Interviewer: What is the target, and what are the starting sequences?

Designer: It is a DUF7674 domain-containing protein from Chitinophaga arvensicola, possibly just one domain of it. The binder is a 69-residue minibinder.

Interviewer: So here is the target: MPFHKRDIEAPDFSVHEMMGLLLDAVVKAHQQTDHARLTQYYAFAAWCLRQRDKKLWNAAGVSFYEHLGNYEETRSALHLWVDKDVYLQISSLLERMMEPSAFKILDNTFLAKT

And the starting binder: MIRFVEIDDAVYVYDEDTNKIIRVDKEIVRIFKESGDDGPEHLEVFAEFYEKFAKENGIDLEEFLKELA

Computed backbone of the complex, before any changes:
């Protein structure tokens, strides 16, 4: 029994915290035009979204993808960095966060991709 | 290098390079255990964000060991 009499005090690195840090890094990488990091970061997000674990794919959705419409850098580039199959899974999250006219333009861009 | 430590039902990550420890969700441990051929690349991204969080929020190994005593 390794547990001692006191609770261990350590900061909690949750999947939501991880996805929030990913979002910040993606916004910064767009600002820096760092395509190598963008490739890595967007691939990681998509991988998390594909996992069977609900807590993980939900965090990717609500703590990462949902917010991509909130920054000019990410919003204007979504069609270049988010695959259509991923977009279709998370588009309702973007719709809730974006102005309706802005979302319609984004949605038309993705639907035009074959 | 990071290492996972399980104590009771809680999982912690220790970074040997920074001497920092944080608590992590079991789902993060699953990232390592269920990674396939593309797992090493995803582990690199995870390690980057773990290190950033641990640097800003982690506790030193000595402080962690005091809590165990």
């Amino acid at each position: 029994m390794p547990f001692h009499k006191r609770d261990i005090e350590a900061p909690d690195f949750s999947v939501h915290e991880m996805m929030g840090l990913l979002l910040d890094a993606v916004v910064k990488a767009h600002q820096q035009t760092d395509h190598a990091r963008l490739t890595q970061y967007y691939a990681f997000a998509a991988w998390c979204l594909r996992q069977r674990d609900k807590k993980l794919w939900n965090a990717a959705g609500v703590s990462f993808y949902e917010h991509l419409g909130n920054y000019e850098e990410t919003r204007s580039a979504l069609h270049l960095w988010v695959d259509k199959d991923v977009y279709l899974q998370i588009s309702s999250l973007l719709e809730r966060m974006m102005e309706p006219s802005a979302f319609k333009i984004l949605d038309n861009t993705f639907l035009a991709k074959t | 290098m990071i290492r996972f430590v399980e104590i009771d039902d809680a999982v912690y990550v220790y970074d040997e390079d920074t001497n920092k420890i944080i608590r992590v969700d079991k789902e993060i441990v699953r990232i390592f255990k269920e990674s396939g051929d593309d797992g090493p690349e995803h582990l690199e991204v995870f390690a980057e964000f773990y290190e950033k969080f641990a640097k800003e929020n982690g506790i030193d190994l000595e402080e962690f060991l005091k809590e165990l005593a």

Where do they meet?

Designer: The site includes the target's N-terminal loop, with Ile8 and Phe13, and a helical surface bearing Leu21, Tyr41, Phe44 and Trp47. All structures and binding effects here are calculated, and only experiments could confirm them.

Interviewer: Begin with histidine in place of the binder's Val24, arginine in place of Ile31 and asparagine in place of Asp38. Val24 touches target Phe13, Ile31 touches Trp47 and Leu56, and Asp38 pairs with Arg50. Is this mutant predicted to bind more poorly than the start?

Designer: Yes, far more poorly. No reliable binding arrangement emerges. Putting polar groups against greasy surfaces while removing a charge pair may explain it.

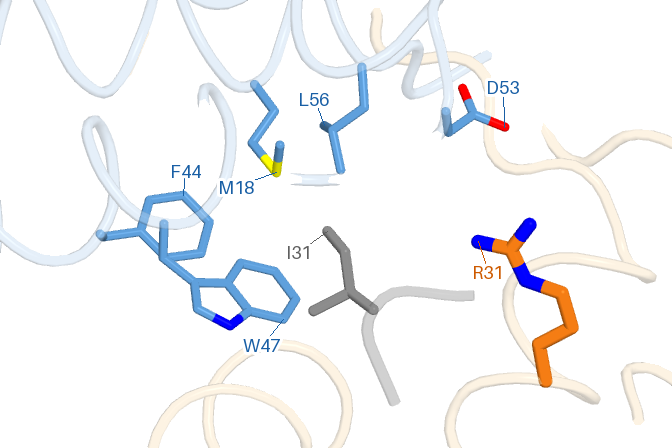
Arginine in place of Ile31, overlaid on the earlier pose near target Trp47 and Leu56, with the old side chain gray, the new one orange and target residues blue. Only one of the repeated predictions is pictured each time, with dashes for its possible hydrogen bonds; the discussion ignores those that don't recur across predictions.

Interviewer: In the binder's second helix, Val45 touches target Gln40, Tyr41 and Phe44, Phe46 touches Phe13, and Phe49 touches Leu21, Leu22, Ala25 and Tyr41. Asparagine, tryptophan and lysine in their respective places: good idea or bad?

Designer: Bad; predicted binding drops steeply, with no trustworthy pose. This largely hydrophobic surface probably cannot repay the cost of stripping water from an amide and a charge.

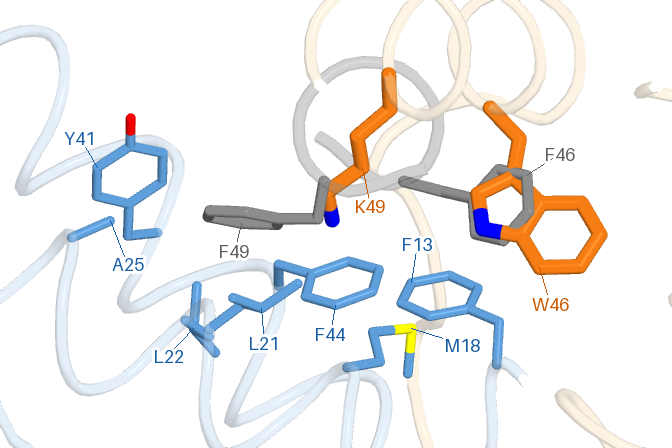
Lysine in place of Phe49 and tryptophan in place of Phe46, overlaid on the earlier pose near target Phe13, Leu21 and Tyr41.

Interviewer: Suppose proline were built in place of Phe46, histidine in place of Phe49, and leucine in place of Phe64, which touches target Ile8. Would that beat the start?

Designer: Probably not; it is expected to fall far short, again without a dependable pose. Proline may disrupt the helix, and histidine is more polar than the ring it replaces.

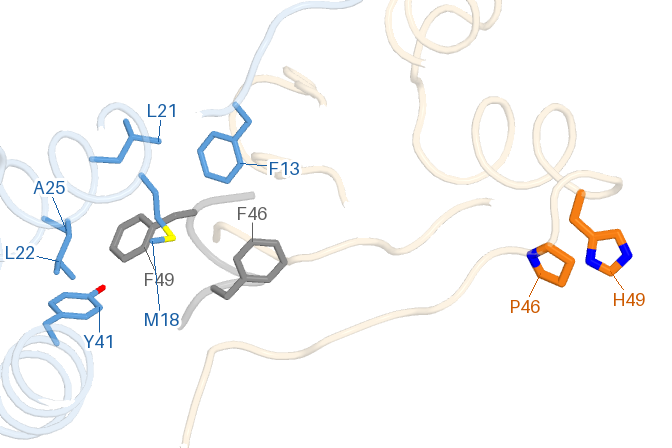
Histidine in place of Phe49 and proline in place of Phe46, overlaid on the earlier pose near target Phe13, Leu21 and Tyr41.

Interviewer: Now alanine in place of His42, methionine in place of Phe53 and alanine in place of Leu68. His42 touches target Ala43, Phe44 and Trp47, Phe53 touches Pro11 through Phe13 and Glu17, and Leu68 touches Ile8. A poorer binder?

Designer: No, a better one by prediction, and it becomes the working design. Ala42 keeps Phe44 and Trp47, Met53 keeps Phe13, and Ala68 has no lasting contact. The binder shifts, bringing its Phe32 onto target Phe44 and Trp47. Less bulk may let it settle closer, though no single mutation can be credited.

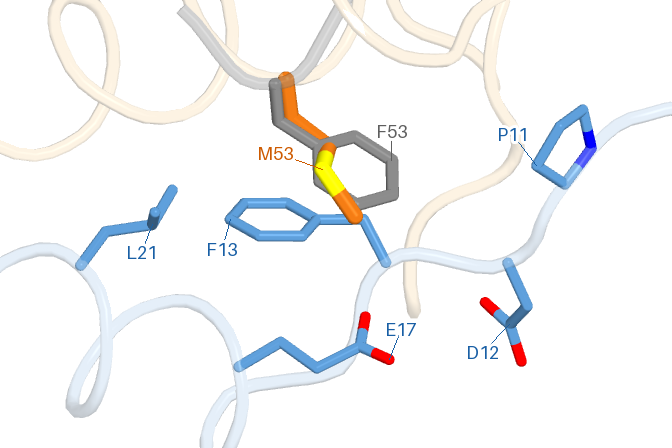
Methionine in place of Phe53, with target Pro11, Asp12, Phe13 and Glu17.

Interviewer: Binder Phe46 now rests on target Met18 and Phe44, and Phe49 keeps its partners. Lysine in place of Phe46 with isoleucine in place of Phe49: good idea or bad?

Designer: Bad; computed affinity falls sharply. The binder sits differently, and neither new residue holds a contact. The rings probably fill hydrophobic space that a charge and a shorter branched chain cannot.

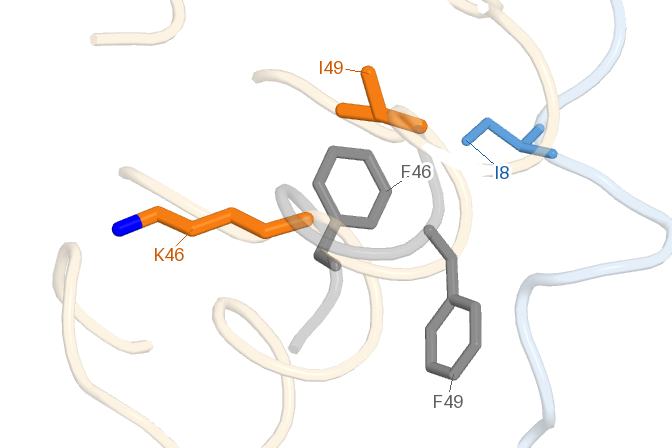
Isoleucine in place of Phe49 and lysine in place of Phe46, with the old binder overlaid on the new pose near target Ile8.

Interviewer: Would leucine in place of that same Phe49, with lysine in place of Met53, which touches target Phe13, beat the working design?

Designer: Probably not; it is predicted to be far weaker. Lys53 keeps Phe13 and forms a salt bridge with Glu17, but Leu49 reaches only Leu21 and Leu22. Losing Ala25 and Tyr41 suggests leucine is too small.

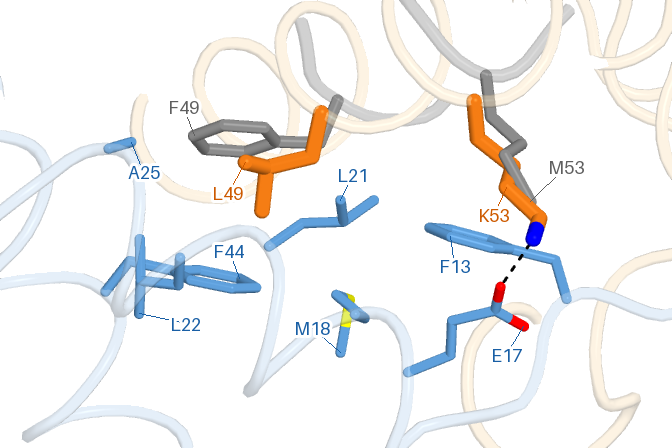
Leucine in place of Phe49 and lysine in place of Met53, with target Phe13, Glu17, Leu21 and Leu22.

Interviewer: Take leucine in place of Ser35, which touches target Trp47, and valine in place of Ala68, which has no regular partner. Is that a poorer binder?

Designer: Yes, much poorer in the model, with no convincing pose. Leucine may be too bulky beside Trp47, but that is a guess.

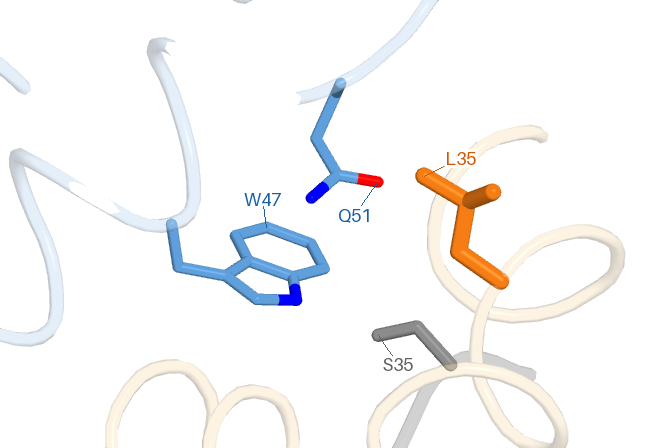
Leucine in place of Ser35, with target Trp47 and Gln51.

Interviewer: Glycine in place of Asp8, a binder loop residue without a steady contact, and leucine in place of Tyr50, which touches target Phe13 and Met18: good idea or bad?

Designer: Good; predicted affinity rises, and both join the working design. Leu50 keeps Phe13, while Gly8 stays uninvolved. The binder's strands gain contacts, Tyr12 with target Ile8 and Ile21 with Ala10, although its Ile59 loses Ala10 and Pro11. A more flexible turn or a smaller side chain could help the strands settle.

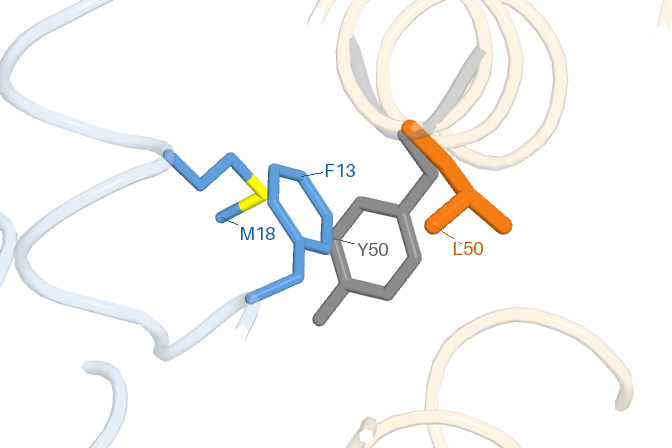
Leucine in place of Tyr50, with target Phe13 and Met18.

Interviewer: Binder Arg23 makes backbone hydrogen bonds with target Pro11 and Phe13 and a salt bridge with Asp12. Phe32 touches Met18, Phe44, Trp47, Cys48 and Leu56, and Glu67 has no stable partner. Would lysine, methionine and glutamine in their respective places beat the working design?

Designer: Unlikely; the prediction is far worse, and the pose moves. Lys23 keeps the backbone bonds without the salt bridge, and Gln67 reaches target Ile8 and Glu9. Met32 holds none of the ring's contacts, which looks the likeliest cause.

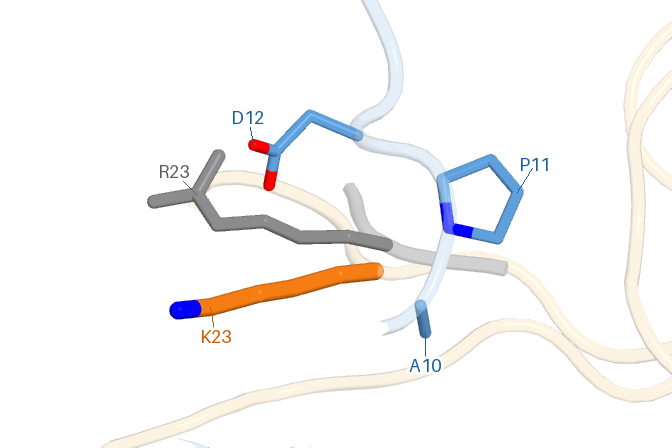
Lysine in place of Arg23, with target Ala10, Pro11 and Asp12.

Interviewer: Next is phenylalanine in place of Ile22, isoleucine in place of Phe49 and valine in place of Met53. Ile22 grazes target Ala10 and Pro11, Phe49 now also touches Phe13, and Met53 spans Pro11 to Phe13. A poorer binder?

Designer: Yes, predicted to be much poorer. In a shifted pose, Phe22 finds target Phe13 and Val53 finds Leu21, but Ile49 keeps only Leu21 and Leu22. Binder Phe32 also sheds contacts. Again, position 49 seems to need the ring's reach.

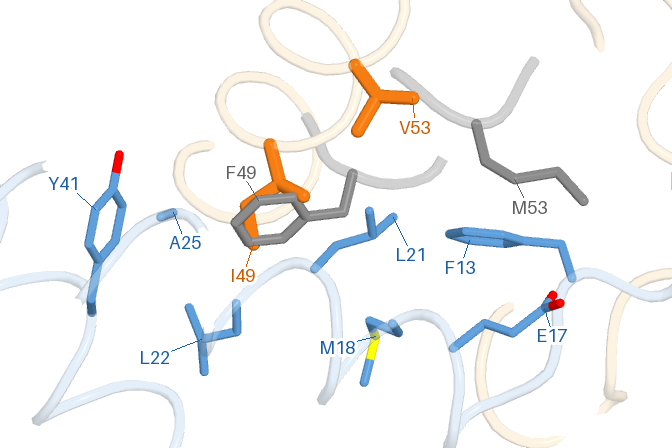
Isoleucine in place of Phe49 and valine in place of Met53, with target Phe13, Leu21, Leu22 and Tyr41.

Interviewer: Binder Tyr14 touches target Pro2 and Phe3, Ile28 touches Val15, and Leu50 touches Phe13. Isoleucine, valine and serine in their respective places: good idea or bad?

Designer: Bad; modelled binding drops a long way. Val28 keeps Val15 and adds Leu56, but Ile14 and Ser50 lose their partners. The target's Phe3 and Phe13 probably need larger hydrophobic neighbors.

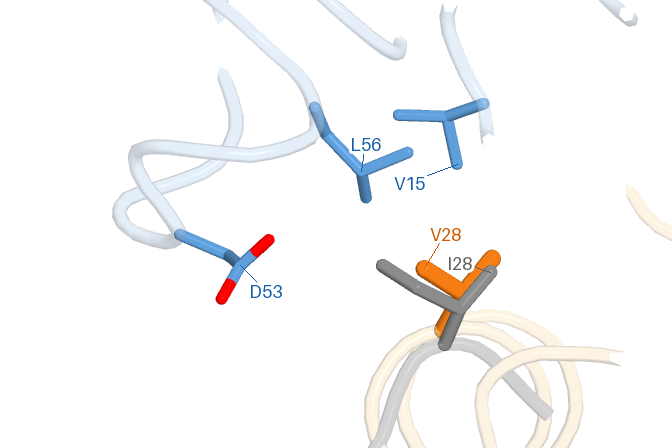
Valine in place of Ile28, with target Val15, Asp53 and Leu56.

Interviewer: Return to Arg23, by target Asp12, and Phe32, by Phe44 and Trp47. Would asparagine in place of Arg23 and leucine in place of Phe32 beat the working design?

Designer: Probably not; it is expected to trail badly. Asn23 retains the backbone bonds and hydrogen-bonds to Asp12. Leu32, like methionine, makes no lasting contact, so this hollow seems to favor a broad aromatic ring.

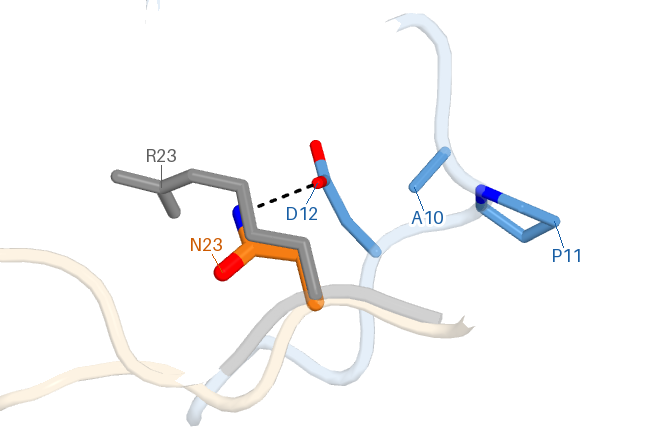
Asparagine in place of Arg23, with target Ala10, Pro11 and Asp12.

Interviewer: Consider arginine in place of Glu27, glutamate in place of Ala42 and arginine in place of Glu48. Glu27 lies near the target's like-charged Asp53, Ala42 touches Phe44 and Trp47, and Glu48 pairs with Arg37 and hydrogen-bonds to Tyr41. A poorer binder?

Designer: Yes, far poorer as computed. The binder adopts another pose, with none of the new residues engaged. Arg48 may repel target Arg37, and Glu42 would push a charge against aromatic rings.

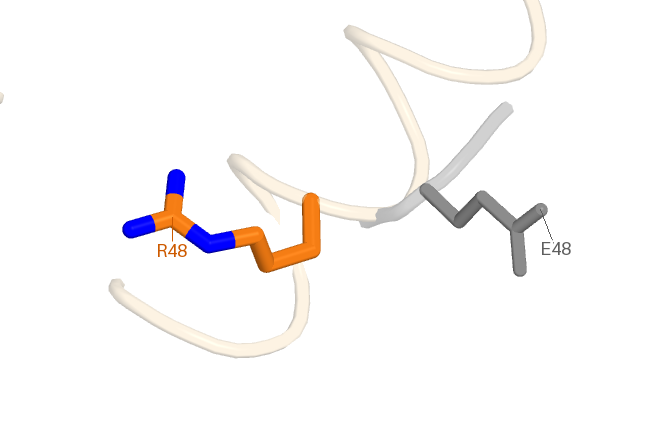
Arginine in place of Glu48, with the old binder overlaid on the new pose and no target residue near enough to draw.

Interviewer: Binder Val5 touches target Phe3, Asp9 has no steady partner, and Ile31 touches Trp47 and Asp53. Leucine, proline and methionine in their respective places: good idea or bad?

Designer: Bad; predicted binding falls heavily. Leu5 keeps Phe3, Pro9 brushes Arg6, and Met31 trades Trp47 for Leu56. These modest changes don't explain so large a loss.

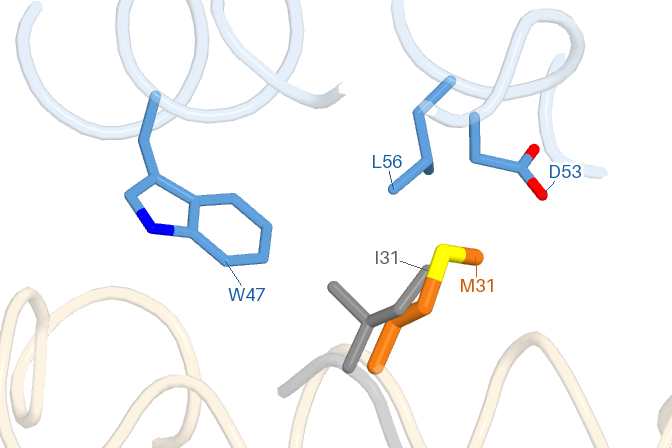
Methionine in place of Ile31, with target Trp47, Asp53 and Leu56.

Interviewer: Would lysines in place of both Arg23 and Met53, which lie along target Pro11 to Phe13, beat the working design?

Designer: Probably not; they are predicted to be about even, so the working design stays. Lys23 keeps the backbone bonds but loses the Asp12 salt bridge, while Lys53 touches Phe13 and pairs with Glu17. That tolerance suggests the earlier mutants carrying these lysines suffer mainly from their other mutations.

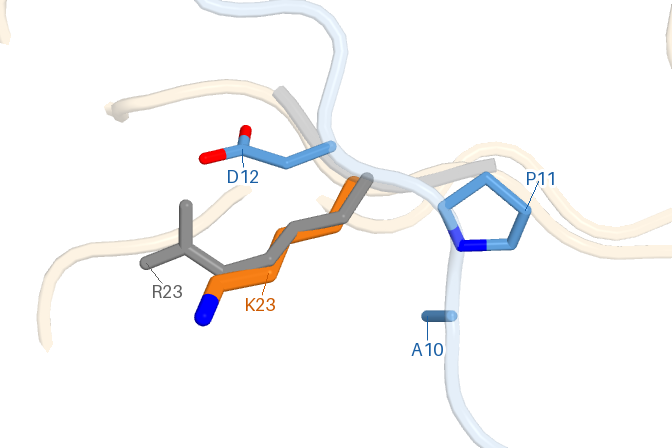
Lysine in place of Arg23, with target Ala10, Pro11 and Asp12.

Interviewer: What about leucine in place of Ile31 and threonine in place of Ser35, both touching target Trp47, with aspartate in place of Glu48, the partner of Arg37 and Tyr41? A poorer binder?

Designer: Yes, much poorer by prediction. The pose shifts, and all three lose their contacts. Shape around Trp47 may matter closely, and aspartate may be too short to reach Arg37.

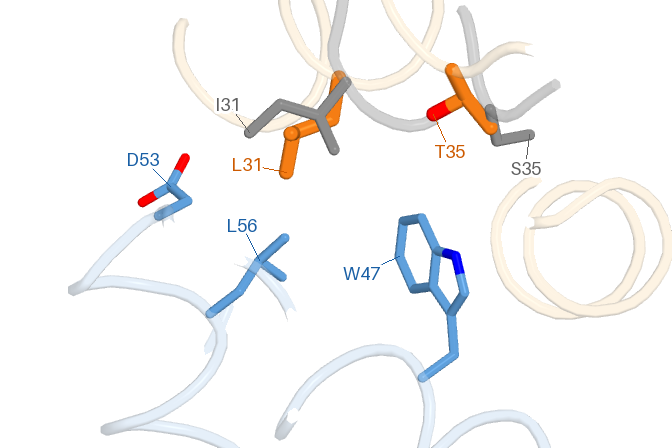
Leucine in place of Ile31 and threonine in place of Ser35, with target Trp47, Asp53 and Leu56.

Interviewer: Which design is best overall?

Designer: The one carrying Gly8, Ala42, Leu50, Met53 and Ala68. It has a confidently modelled interface and is predicted to bind far better than the start: MIRFVEIGDAVYVYDEDTNKIIRVDKEIVRIFKESGDDGPEALEVFAEFLEKMAKENGIDLEEFLKEAA

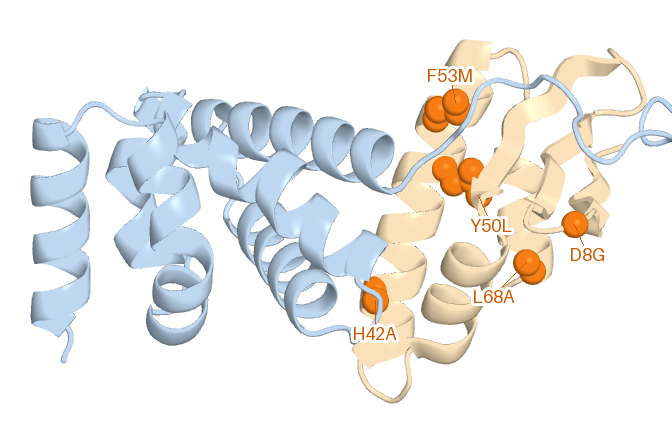
The final complex, with the target pale blue, the binder pale orange and side chains differing from the start as orange spheres.

Interviewer: What does this target want from a binder?

Designer: The predictions favor an aromatic core: binder Phe32 against target Phe44 and Trp47, Phe46 against Phe13 and Met18, and Phe49 across Leu21, Leu22, Ala25 and Tyr41. Around it, they favor small residues at binder positions 35 and 42, isoleucine at 31, hydrophobic side chains at 24, 45 and 50, and Glu48 reaching target Arg37 and Tyr41.

Along the target's loop, they favor binder Tyr14 against Phe3 and backbone pairing from position 23. Binder positions 23 and 53 tolerate lysine together. Since mutations come in groups, each preference is an inference, but the predictions argue against shrinking the core rings, burying charges, crowding target Trp47 or putting proline in the binding helix.